Target: Methylenetetrahydrofolate reductase, from Pseudomonadota (possibly one domain of it).

Target sequence: MDAGANRAITQFFFDVESYLRFRDRCVSAGIDVEIIPGILPVSNFKQAKKFADMTNVRIPSWMSLMFEGLDDDAETRKLVGANIAMDMVKILSREGVKDFHFYTLNRAEMSYAICHTLGVRPGL

Starting binder, the first reference: DPLLRFLRLFLSFIDFFAEHRAKGLSAREIFSLFQDEYEEEIEALLAAAADDDDDDDDDDDDDFTLRLRDADGGRRFTFTLHFDGVTAHVRLEQ

Structure prediction before any mutation:
């Protein structure tokens, strides 16, 4: 857990453009808090969909297509998930992001993500 | 690509951790078993660590920190894994 008021970690997302718009709005408003993107690398797509539903995070259709047919192929799912997360990091890095937080879906991280989404604060 | 290798290993660790945690193993026991089973993948990732600092960081029992460079030597990656809840923080320098 980050303890400083100078850093905020976002809820996980799969829409990089929405994160960038949020960050740009924070900068324009003069908010001096570093907005660290929270990235969820996904291999268990069914579980990720459940968590996304619980936290009102949208799963893009392209992501569903990439995992289509892979329920019984865990190694391919890991490769797909790793490549998605890598592409997100590369895009965000080109936009000046230097720090990334990677979520897991264990029970502690799920509780944290739910609390964050339900209105303590967005990751500002 | 060291980032892709890290992400594949990270996802493998998450599955491995969840499986063995359900059996009642501690985080330290799980990490030790993971290192044994994924030795080749871990060694390949560590071989990509081409900076002056060895990865000899003896952090708290619940943390693991790894410092890597791109194959071109341009970007530096700092990976910190928190085994208490299995999270990772990655900093890209440059």
């Amino acid at each position: 857990m980050d303890a400083g008021a100078n850093r905020a970690i976002t809820q996980f997302f799969f829409d990089v453009e929405s994160y960038l718009r949020f960050r740009d709005r924070c900068v324009s408003a003069g908010i001096d808090v570093e907005i660290i993107p929270g990235i969820l690398p996904v291999s268990n797509f069914k579980q990720a969909k459940k968590f996304a539903d619980m936290t009102n995070v949208r799963i893009p259709s392209w992501m569903s297509l990439m995992f289509e047919g892979l329920d019984d192929d865990a190694e391919t799912r890991k490769l797909v998930g790793a490549n998605i997360a890598m592409d997100m990091v590369k895009i965000l890095s080109r936009e000046g992001v230097k720090d990334f937080h990677f979520y897991t879906l264990n029970r502690a991280e799920m509780s944290y993500a739910i609390c964050h989404t339900l209105g303590v604060r967005p990751g500002l | 690509d060291p980032l892709l290798r890290f992400l594949r290993l990270f996802l493998s660790f998450i599955d491995f951790f969840a499986e063995h945690r359900a059996k009642g193993l501690s985080a330290r026991e799980i990490f030790s078993l993971f290192q044994d089973e994924y030795e080749e993948e871990i060694e390949a990732l560590l071989a990509a660590a081409a900076d002056d600092d060895d990865d000899d960081d003896d952090d708290d029992d619940d943390d693991f920190t790894l410092r890597l460079r791109d194959a071109d030597g341009g970007r530096r990656f700092t990976f910190t894994l928190h085994f208490d809840g299995v999270t990772a923080h990655v900093r890209l320098e440059q």

The structures and the changes in binding described here are all computed; none has been measured.

## Variant 1: positions 4, 7 and 91

Estimate whether p.Leu4Tyr/p.Leu7Asp/p.Arg91Gly improves, impairs, or maintains binding.

Prediction: Likely impairs. The reference is unchanged. In it, Leu4 and Leu7 sit on the binder's first helix, against the target's helix residues Ala82 and Met86; Leu4 also meets Asn83, and Leu7 meets Ala85 and Phe102. Arg91, on the binder's last strand, forms a salt bridge with target Asp99. The variant has no reliably modelled placement, so its new contacts can't be read. One plausible reason is that Asp7 puts a charge where a greasy side chain was buried, though the three replacements can't be separated.

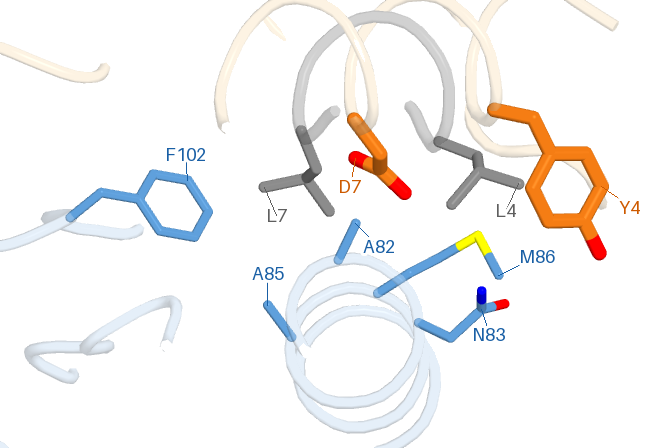
Close-up of p.Leu7Asp and p.Leu4Tyr laid onto the reference's pose, with old side chains gray, new ones orange, and target residues Ala82, Asn83, Ala85, Met86 and Phe102 blue. These views use one predicted model apiece and draw its polar contacts as dashes; the description keeps to bonds found in a majority of the models.

## Variant 2: positions 3 and 86

Say whether p.Leu3Arg/p.Val86Ile raises predicted binding.

Prediction: It doesn't; it lowers it. The reference stands. Its Leu3, near the start of the first helix, rests against target Met86 and Val89, while Val86, on the last strand, touches target Thr104. The model gives no dependable position for either new side chain. Arg3 probably matters, since it offers a positive charge to two nonpolar target residues, but p.Val86Ile isn't tested alone.

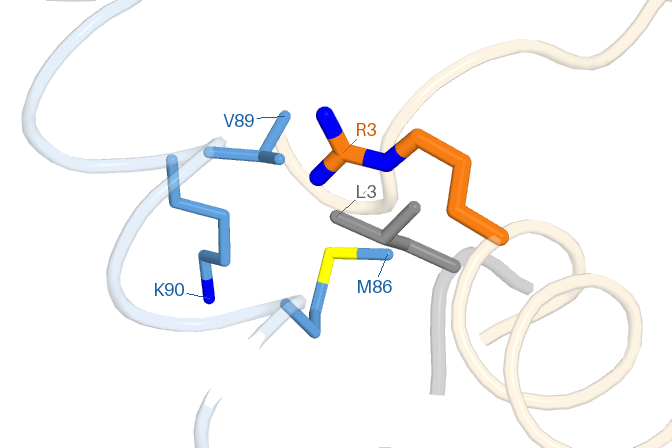
Close-up of p.Leu3Arg, with target residues Met86, Val89 and Lys90.

## Variant 3: positions 11 and 84

What does p.Leu11Gly/p.Asp84Glu do to the predicted strength of the complex?

Prediction: Weakens it. The reference is kept. There, Leu11 lies mid-helix and fills a spot lined by the target's Pro41, Lys78, Gly81 and Ala82. Asp84, in a loop, has no lasting contact with the target, and its replacement keeps the same charge. The variant's own contacts are too uncertain to describe. The likelier cause is Gly11, which has no side chain to fill that spot.

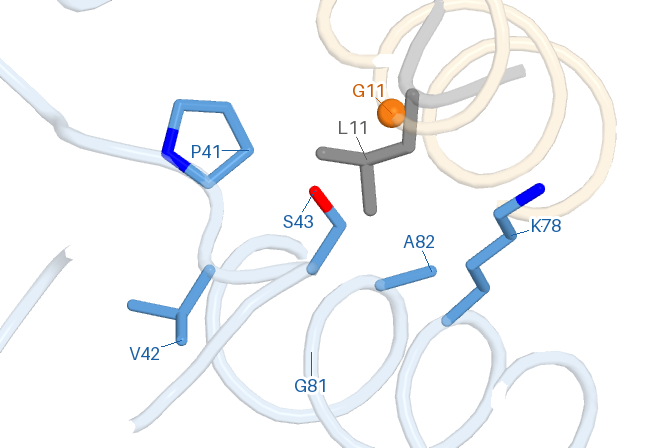
Close-up of p.Leu11Gly, with target residues Pro41, Val42, Ser43, Lys78, Gly81 and Ala82.

## Variant 4: positions 91 and 92

What is the expected affinity change for the p.Arg91Lys/p.Leu92Tyr variant?

Prediction: None to speak of. The reference carries on as before. Its Arg91 forms a salt bridge with target Asp99; its Leu92 pairs backbone to backbone with target Lys98 and covers Phe100. In the variant the binder shifts, neither new residue keeps a steady contact, and Ala88 loses its backbone pairing with target Phe102. Losses like these would normally point to a predicted drop in affinity, so the contacts don't explain the flat result.

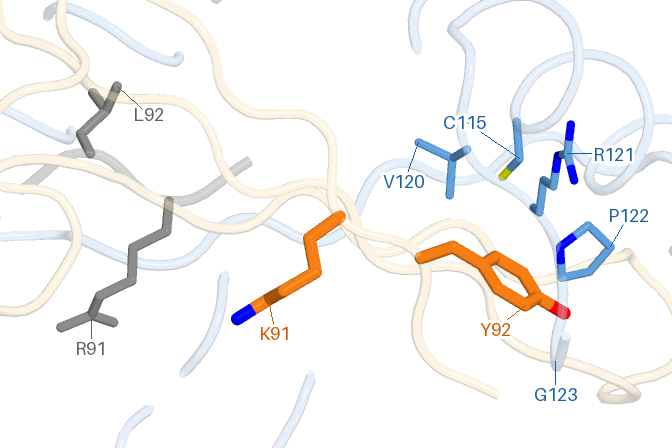
Close-up of p.Leu92Tyr and p.Arg91Lys, the old binder laid onto the new pose, with target residues Cys115, Val120, Arg121, Pro122 and Gly123.

## Variant 5: positions 14 and 64

What does p.Ile14Glu/p.Phe64Leu do to the binder's predicted affinity for the target?

Prediction: Raises it. Both replacements pass into the reference. Ile14, on the first helix, touched only target Thr104. Glu14 touches Thr104 and Asn106, its side chain hydrogen-bonds to the backbone of target Leu105, and its own backbone hydrogen-bonds to Asn106. Position 64, on the binder's first strand, has no steady contact before or after. A polar side chain probably suits this polar edge of the target better, although p.Phe64Leu could contribute indirectly.

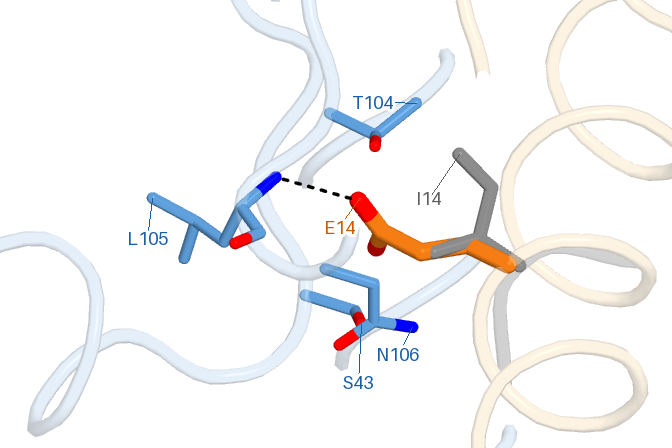
Close-up of p.Ile14Glu, with target residues Ser43, Thr104, Leu105 and Asn106.

## Variant 6: positions 10 and 11

Predict the outcome of p.Phe10Tyr/p.Leu11Arg on complex formation with the target.

Prediction: Complex formation is predicted to be strongly disfavoured. The reference holds. Its Phe10 lies against the target's Pro41, Phe102, Tyr103 and Thr104, and its neighbor Leu11 against Pro41, Val42, Ser43, Lys78, Gly81 and Ala82. No trustworthy arrangement emerges for the variant. Arg11 may be the heavier burden, being charged where a nonpolar side chain was enclosed, but the pair was only tried together.

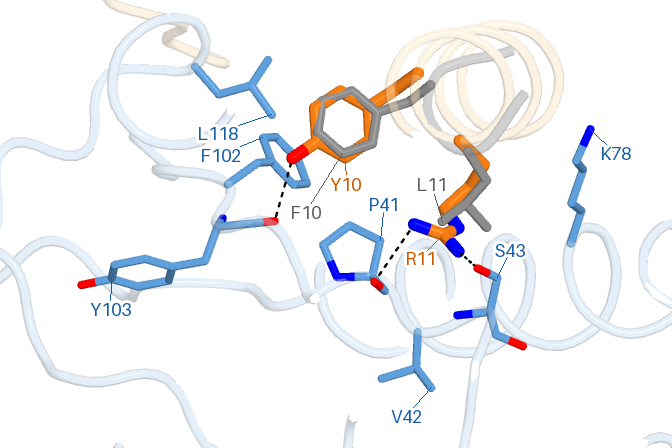
Close-up of p.Leu11Arg and p.Phe10Tyr, with target residues Pro41, Val42, Ser43, Lys78, Phe102, Tyr103 and Leu118.

## Variant 7: positions 12 and 92

Estimate whether p.Ser12Trp/p.Leu92Asp improves, impairs, or maintains binding.

Prediction: Likely maintains. Neither replacement is taken up. Ser12, on the first helix, only grazes target Lys78; Trp12 covers Lys78 and hydrogen-bonds to Glu75. At the strand's end, Asp92 gives up Leu92's backbone pairing with target Lys98 and its cover over Phe100. The binder shifts: Phe10 reaches target Ile114, and Phe13 reaches Met110 and Ala113, while Glu14 and Val86 leave Thr104 and Thr87 leaves His101. Gains and losses may roughly cancel.

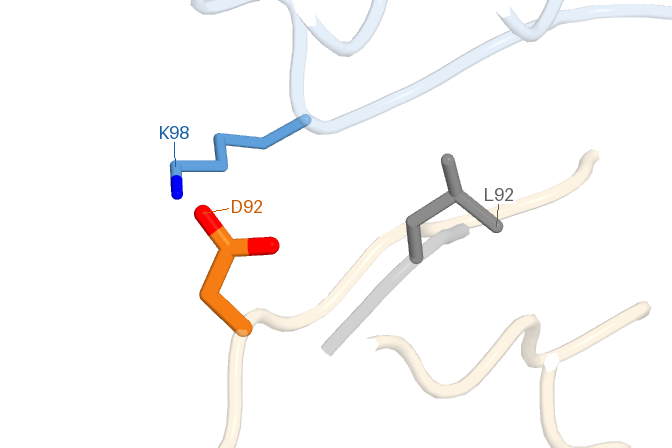
Close-up of p.Leu92Asp, the old binder laid onto the new pose, with target residue Lys98.

## Variant 8: positions 4 and 14

Say whether p.Leu4Gln/p.Glu14Lys raises predicted binding.

Prediction: It doesn't; it lowers it. The reference remains in place. Leu4 covers target Ala82, Asn83 and Met86, and Glu14 holds the bonds to Leu105 and Asn106 that it brought with it. How the new residues sit is not predicted with confidence. Gln4 is polar where the target offers mostly nonpolar surface, and Lys14 reverses a charge; either could be to blame.

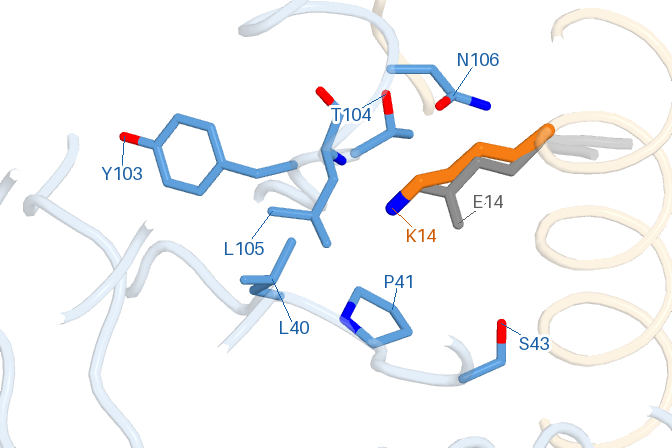
Close-up of p.Glu14Lys laid onto the reference's pose, with target residues Leu40, Pro41, Ser43, Tyr103, Thr104, Leu105 and Asn106.

## Variant 9: positions 11 and 86

What does p.Leu11His/p.Val86Trp do to the predicted strength of the complex?

Prediction: Weakens it. The reference is retained. Leu11 still fills the space among target Pro41, Val42, Ser43, Lys78, Gly81 and Ala82, and Val86 still touches Thr104. The variant's contacts can't be stated reliably. His11 is more polar than leucine and so probably a poorer filler, but the much bulkier Trp86 may share the blame.

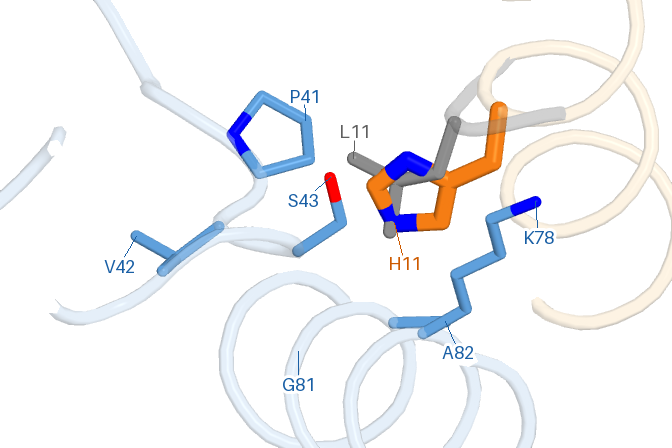
Close-up of p.Leu11His, with target residues Pro41, Val42, Ser43, Lys78, Gly81 and Ala82.

## Variant 10: positions 4 and 18

What is the expected affinity change for the p.Leu4Met/p.Ala18Gly variant?

Prediction: None to speak of. The reference does not change. Met4 meets the same target residues as Leu4 did: Ala82, Asn83 and Met86. Position 18, further along the first helix, only brushes Asn106 with either residue. Elsewhere, Glu14 gains contact with target Leu105 and Val86 loses Thr104. Methionine is nonpolar and close to leucine in size, which fits an even result.

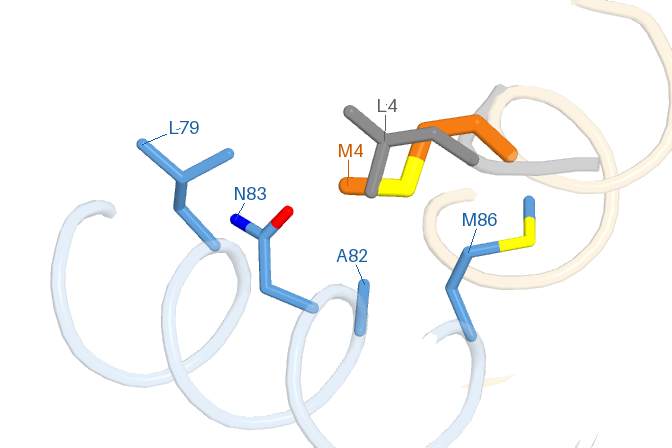
Close-up of p.Leu4Met, with target residues Leu79, Ala82, Asn83 and Met86.

## Variant 11: positions 1 and 15

What does p.Asp1Ser/p.Asp15Glu do to the binder's predicted affinity for the target?

Prediction: Raises it. Both replacements join the reference. Asp1, at the chain's start, has no steady contact, and Ser1 just grazes target Met86. On the first helix, Glu15 keeps Asp15's salt bridge with target Lys78, though it also comes near Glu75, which carries the same charge. Ser12 gains a hydrogen bond to Lys78, and Val86 trades side-chain contact with Thr104 for backbone pairing. The retained negative charge suits Lys78, but the contacts don't show which replacement brings the gain.

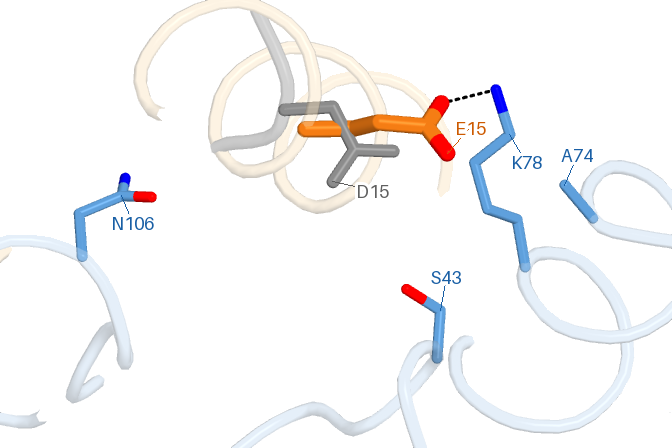
Close-up of p.Asp15Glu, with target residues Ser43, Ala74, Lys78 and Asn106.

## Variant 12: positions 3 and 86

Predict the outcome of p.Leu3Val/p.Val86Thr on complex formation with the target.

Prediction: Complex formation is predicted to be disfavoured. The reference persists. Val3 still meets target Met86 but no longer Val89. Val86 had bonded to Thr104 through its backbone and touched Arg107; Thr86 has no steady contact, and the binder settles in a different pose. Valine is smaller than leucine, which may explain the lost reach at position 3, but the change of pose blurs the cause.

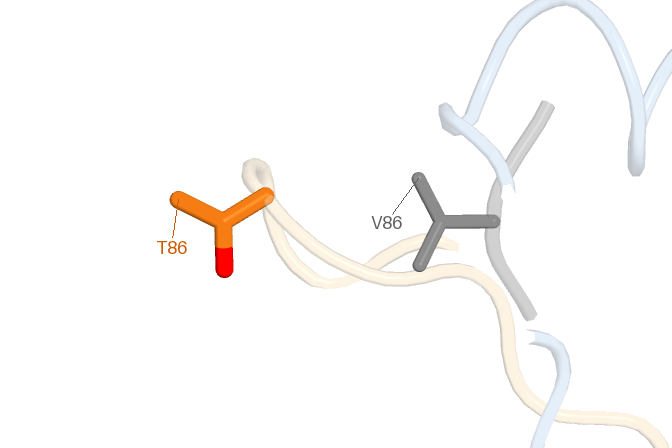
Close-up of p.Val86Thr, the old binder laid onto the new pose, with no target residue close enough to be drawn.

## Variant 13: positions 4 and 12

Estimate whether p.Leu4Lys/p.Ser12Tyr improves, impairs, or maintains binding.

Prediction: Likely impairs, and by a wide margin. The reference is left as it was. Lys4 keeps target Met86 and hydrogen-bonds to Asn83, but loses Ala82. Tyr12 gives up Ser12's hydrogen bond to Lys78, bonds to Glu75 instead, and lies against both. His89 also gains Ile36. The added contacts evidently don't compensate in the model, perhaps because Lys4 brings a charge to a largely nonpolar patch.

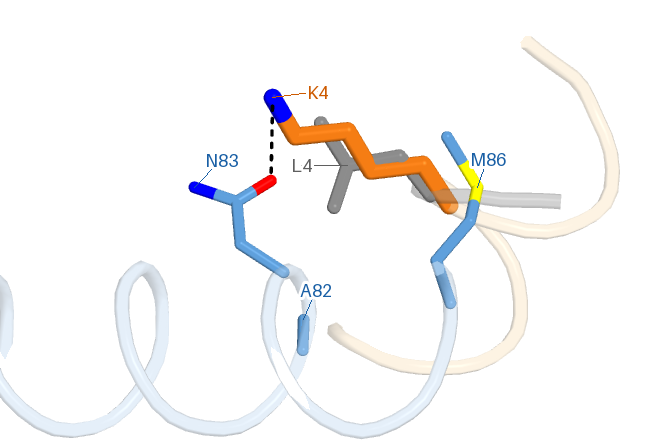
Close-up of p.Leu4Lys, with target residues Ala82, Asn83 and Met86.

## Variant 14: positions 4, 14 and 21

Say whether p.Leu4Val/p.Glu14Met/p.Arg21Tyr raises predicted binding.

Prediction: It doesn't; it lowers it greatly. The reference survives intact. Its Leu4 covers Ala82, Asn83 and Met86; its Glu14 touches Thr104 and hydrogen-bonds to Leu105 and Asn106; its Arg21, later on the same helix, sits near target Arg107, an unfavorable match of like charges. The variant's placement is too unsure to compare. Met14 can't supply glutamate's polar side-chain bond, a likely cost, but Val4 is also smaller than leucine, and the shares are unknown.

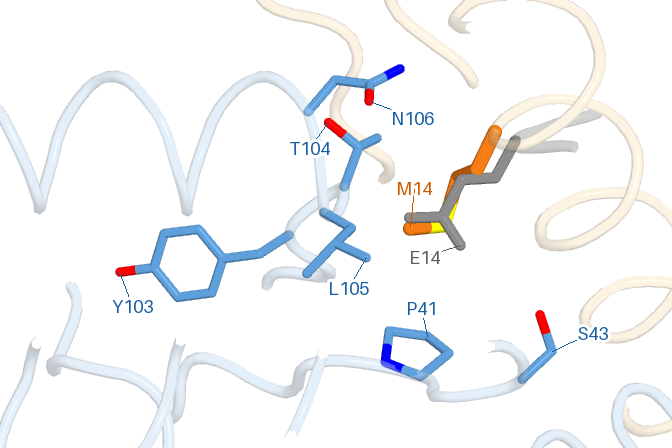
Close-up of p.Glu14Met, with target residues Pro41, Ser43, Tyr103, Thr104, Leu105 and Asn106.

## Variant 15: positions 27, 85 and 92

What does p.Ala27Pro/p.Gly85Ser/p.Leu92Ile do to the predicted strength of the complex?

Prediction: Strengthens it. All three replacements enter the reference. Position 27, on the second helix, never touches the target steadily, and Ser85, in a loop, loses Gly85's faint contact with Thr104 and Asn106. Ile92 keeps both the backbone pairing with Lys98 and the cover over Phe100, as expected of an equally sized nonpolar residue. Val86 and Ala88 gain side-chain contact with Thr104 and Phe102, while Leu11 loses Val42, Phe17 loses Asn106, and Val86 loses its backbone pairing. This mixed tally doesn't account for the gain.

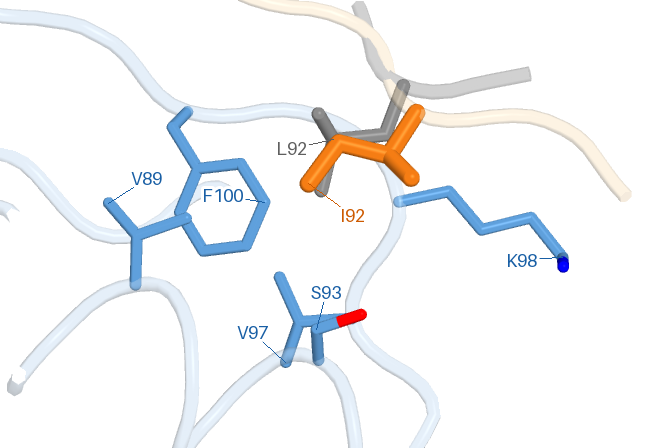
Close-up of p.Leu92Ile, with target residues Val89, Ser93, Val97, Lys98 and Phe100.

## Variant 16: positions 3 and 11

What is the expected affinity change for the p.Leu3Pro/p.Leu11Glu variant?

Prediction: A large decrease. The reference stays put. Pro3 keeps target Met86 but loses Val89. Glu11 keeps Pro41, Lys78 and Ala82, loses Gly81, and hydrogen-bonds to Ala82's backbone. Asp70 gains a salt bridge with Lys90, Phe77 meets Met86, and Glu14 meets Leu105; Leu4 loses Met86 and Ala88 loses Phe102. A charged side chain in Leu11's nonpolar role may cost more than the new bonds return, though Pro3 could contribute.

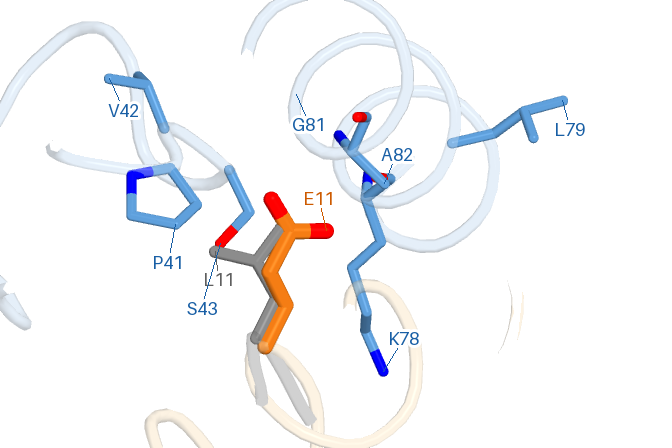
Close-up of p.Leu11Glu, with target residues Pro41, Val42, Ser43, Lys78, Leu79, Gly81 and Ala82.

## Variant 17: positions 4 and 10

What does p.Leu4Val/p.Phe10Met do to the binder's predicted affinity for the target?

Prediction: Lowers it sharply. The reference is not replaced. Val4 keeps target Asn83 and Met86 but loses Ala82. Met10 keeps only Phe102, giving up Pro41, Tyr103 and Thr104. Leu11 gains Ser43, and Ala88 loses its side-chain contact with Phe102. Both replacements stay nonpolar, so the likely trouble is lost size at position 4 and a lost aromatic ring at position 10, in unknown proportion.

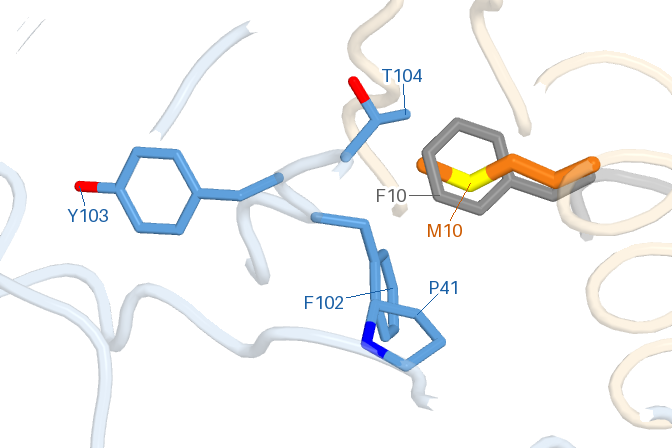
Close-up of p.Phe10Met, with target residues Pro41, Phe102, Tyr103 and Thr104.

## Variant 18: positions 85 and 88

Predict the outcome of p.Ser85Phe/p.Ala88Trp on complex formation with the target.

Prediction: Complex formation is predicted to be strongly disfavoured. The reference endures. Phe85 makes only slight contact with target Ser111. Trp88, mid-strand, keeps the backbone pairing with Phe102 but loses Ala88's side-chain contact there. The binder shifts: Phe13 gains Met110 and Glu15 gains Ser43, while Phe10 loses Tyr103 and Val86 loses its backbone bond to Thr104. Tryptophan is far larger than alanine and may not fit between strand and target, though Phe85 is bulky too.

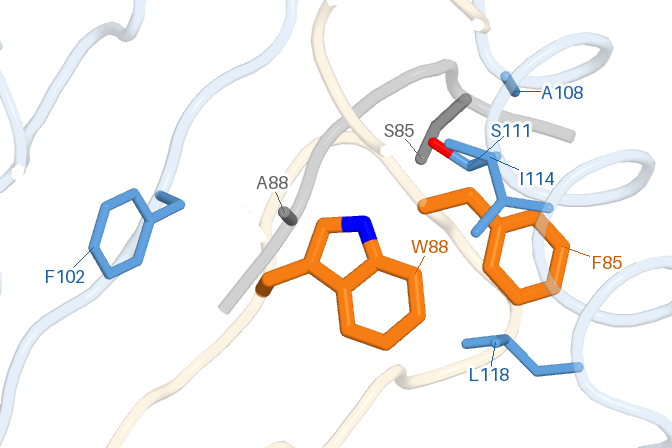
Close-up of p.Ala88Trp and p.Ser85Phe, the old binder laid onto the new pose, with target residues Phe102, Ala108, Ser111, Ile114 and Leu118.

## Variant 19: positions 2 and 4

Estimate whether p.Pro2Ile/p.Leu4Phe improves, impairs, or maintains binding.

Prediction: Likely improves. Both replacements are adopted into the reference. Position 2, at the start of the first helix, has no steady contact before or after. Phe4 keeps target Ala82, Asn83 and Met86 and adds Leu79. A larger, aromatic, nonpolar side chain probably covers more of this patch, although p.Pro2Ile isn't isolated.

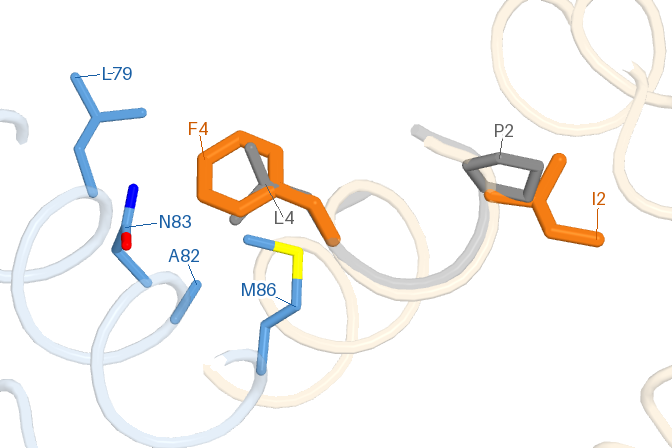
Close-up of p.Leu4Phe and p.Pro2Ile, with target residues Leu79, Ala82, Asn83 and Met86.

## Which design is the overall best?

Prediction: The last reference, which carries every replacement adopted above. It is predicted to bind far better than the starting binder, with a confidently modelled interface.

Final binder: SILFRFLRLFLSFEEFFAEHRAKGLSPREIFSLFQDEYEEEIEALLAAAADDDDDDDDDDDDDLTLRLRDADGGRRFTFTLHFDSVTAHVRIEQ

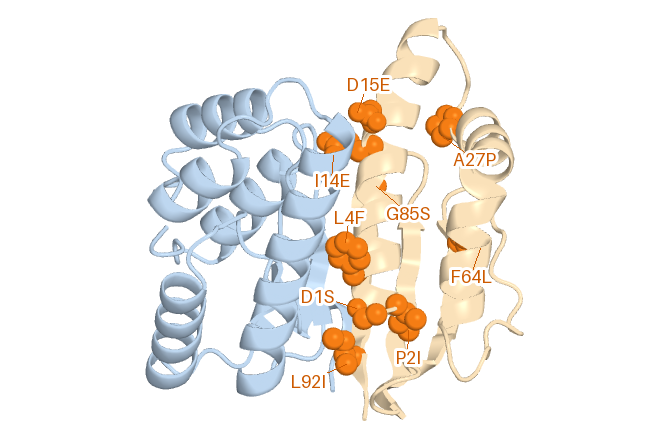
The whole final complex, target pale blue and binder pale orange, with side chains that differ from the starting binder shown as orange spheres.

## What does this target want from a binder?

Prediction: The predictions favor a helix with a nonpolar face, laid on the target's helix around Leu79, Ala82 and Met86, beside a strand that pairs with target residues 98 to 102.

On the helix, position 4 favors a sizeable nonpolar side chain: phenylalanine arrives with a predicted gain and methionine holds level, while valine, glutamine, lysine and tyrosine all appear in variants predicted to bind less well. Position 11 gives the steadiest warning, as glycine, arginine, histidine and glutamate all coincide with predicted losses; leucine is the one to keep. Leucine also looks best at position 3, and phenylalanine at position 10. Leu7 seems to need its nonpolar character, on the evidence of one mixed variant. Every one of these losses came with a companion replacement, so the lessons are probable, not proven.

Toward the helix's far end the preference turns polar. Glutamate at position 14 suits the loop at Thr104 to Asn106, and a negative charge at position 15 suits Lys78.

On the strand, backbone pairing by Ala88, Val90 and Ile92 carries much of the contact. A small residue at position 88 seems wise. Position 92 is more forgiving: isoleucine accompanies a predicted gain, while tyrosine and aspartate sit in variants that hold level. Arg91 matches Asp99 by charge, yet lysine there, alongside Tyr92, is predicted to cost nothing notable.

What to avoid, then, is charge or lost bulk on the helix's nonpolar face, and oversized side chains where the strand lies close to the target.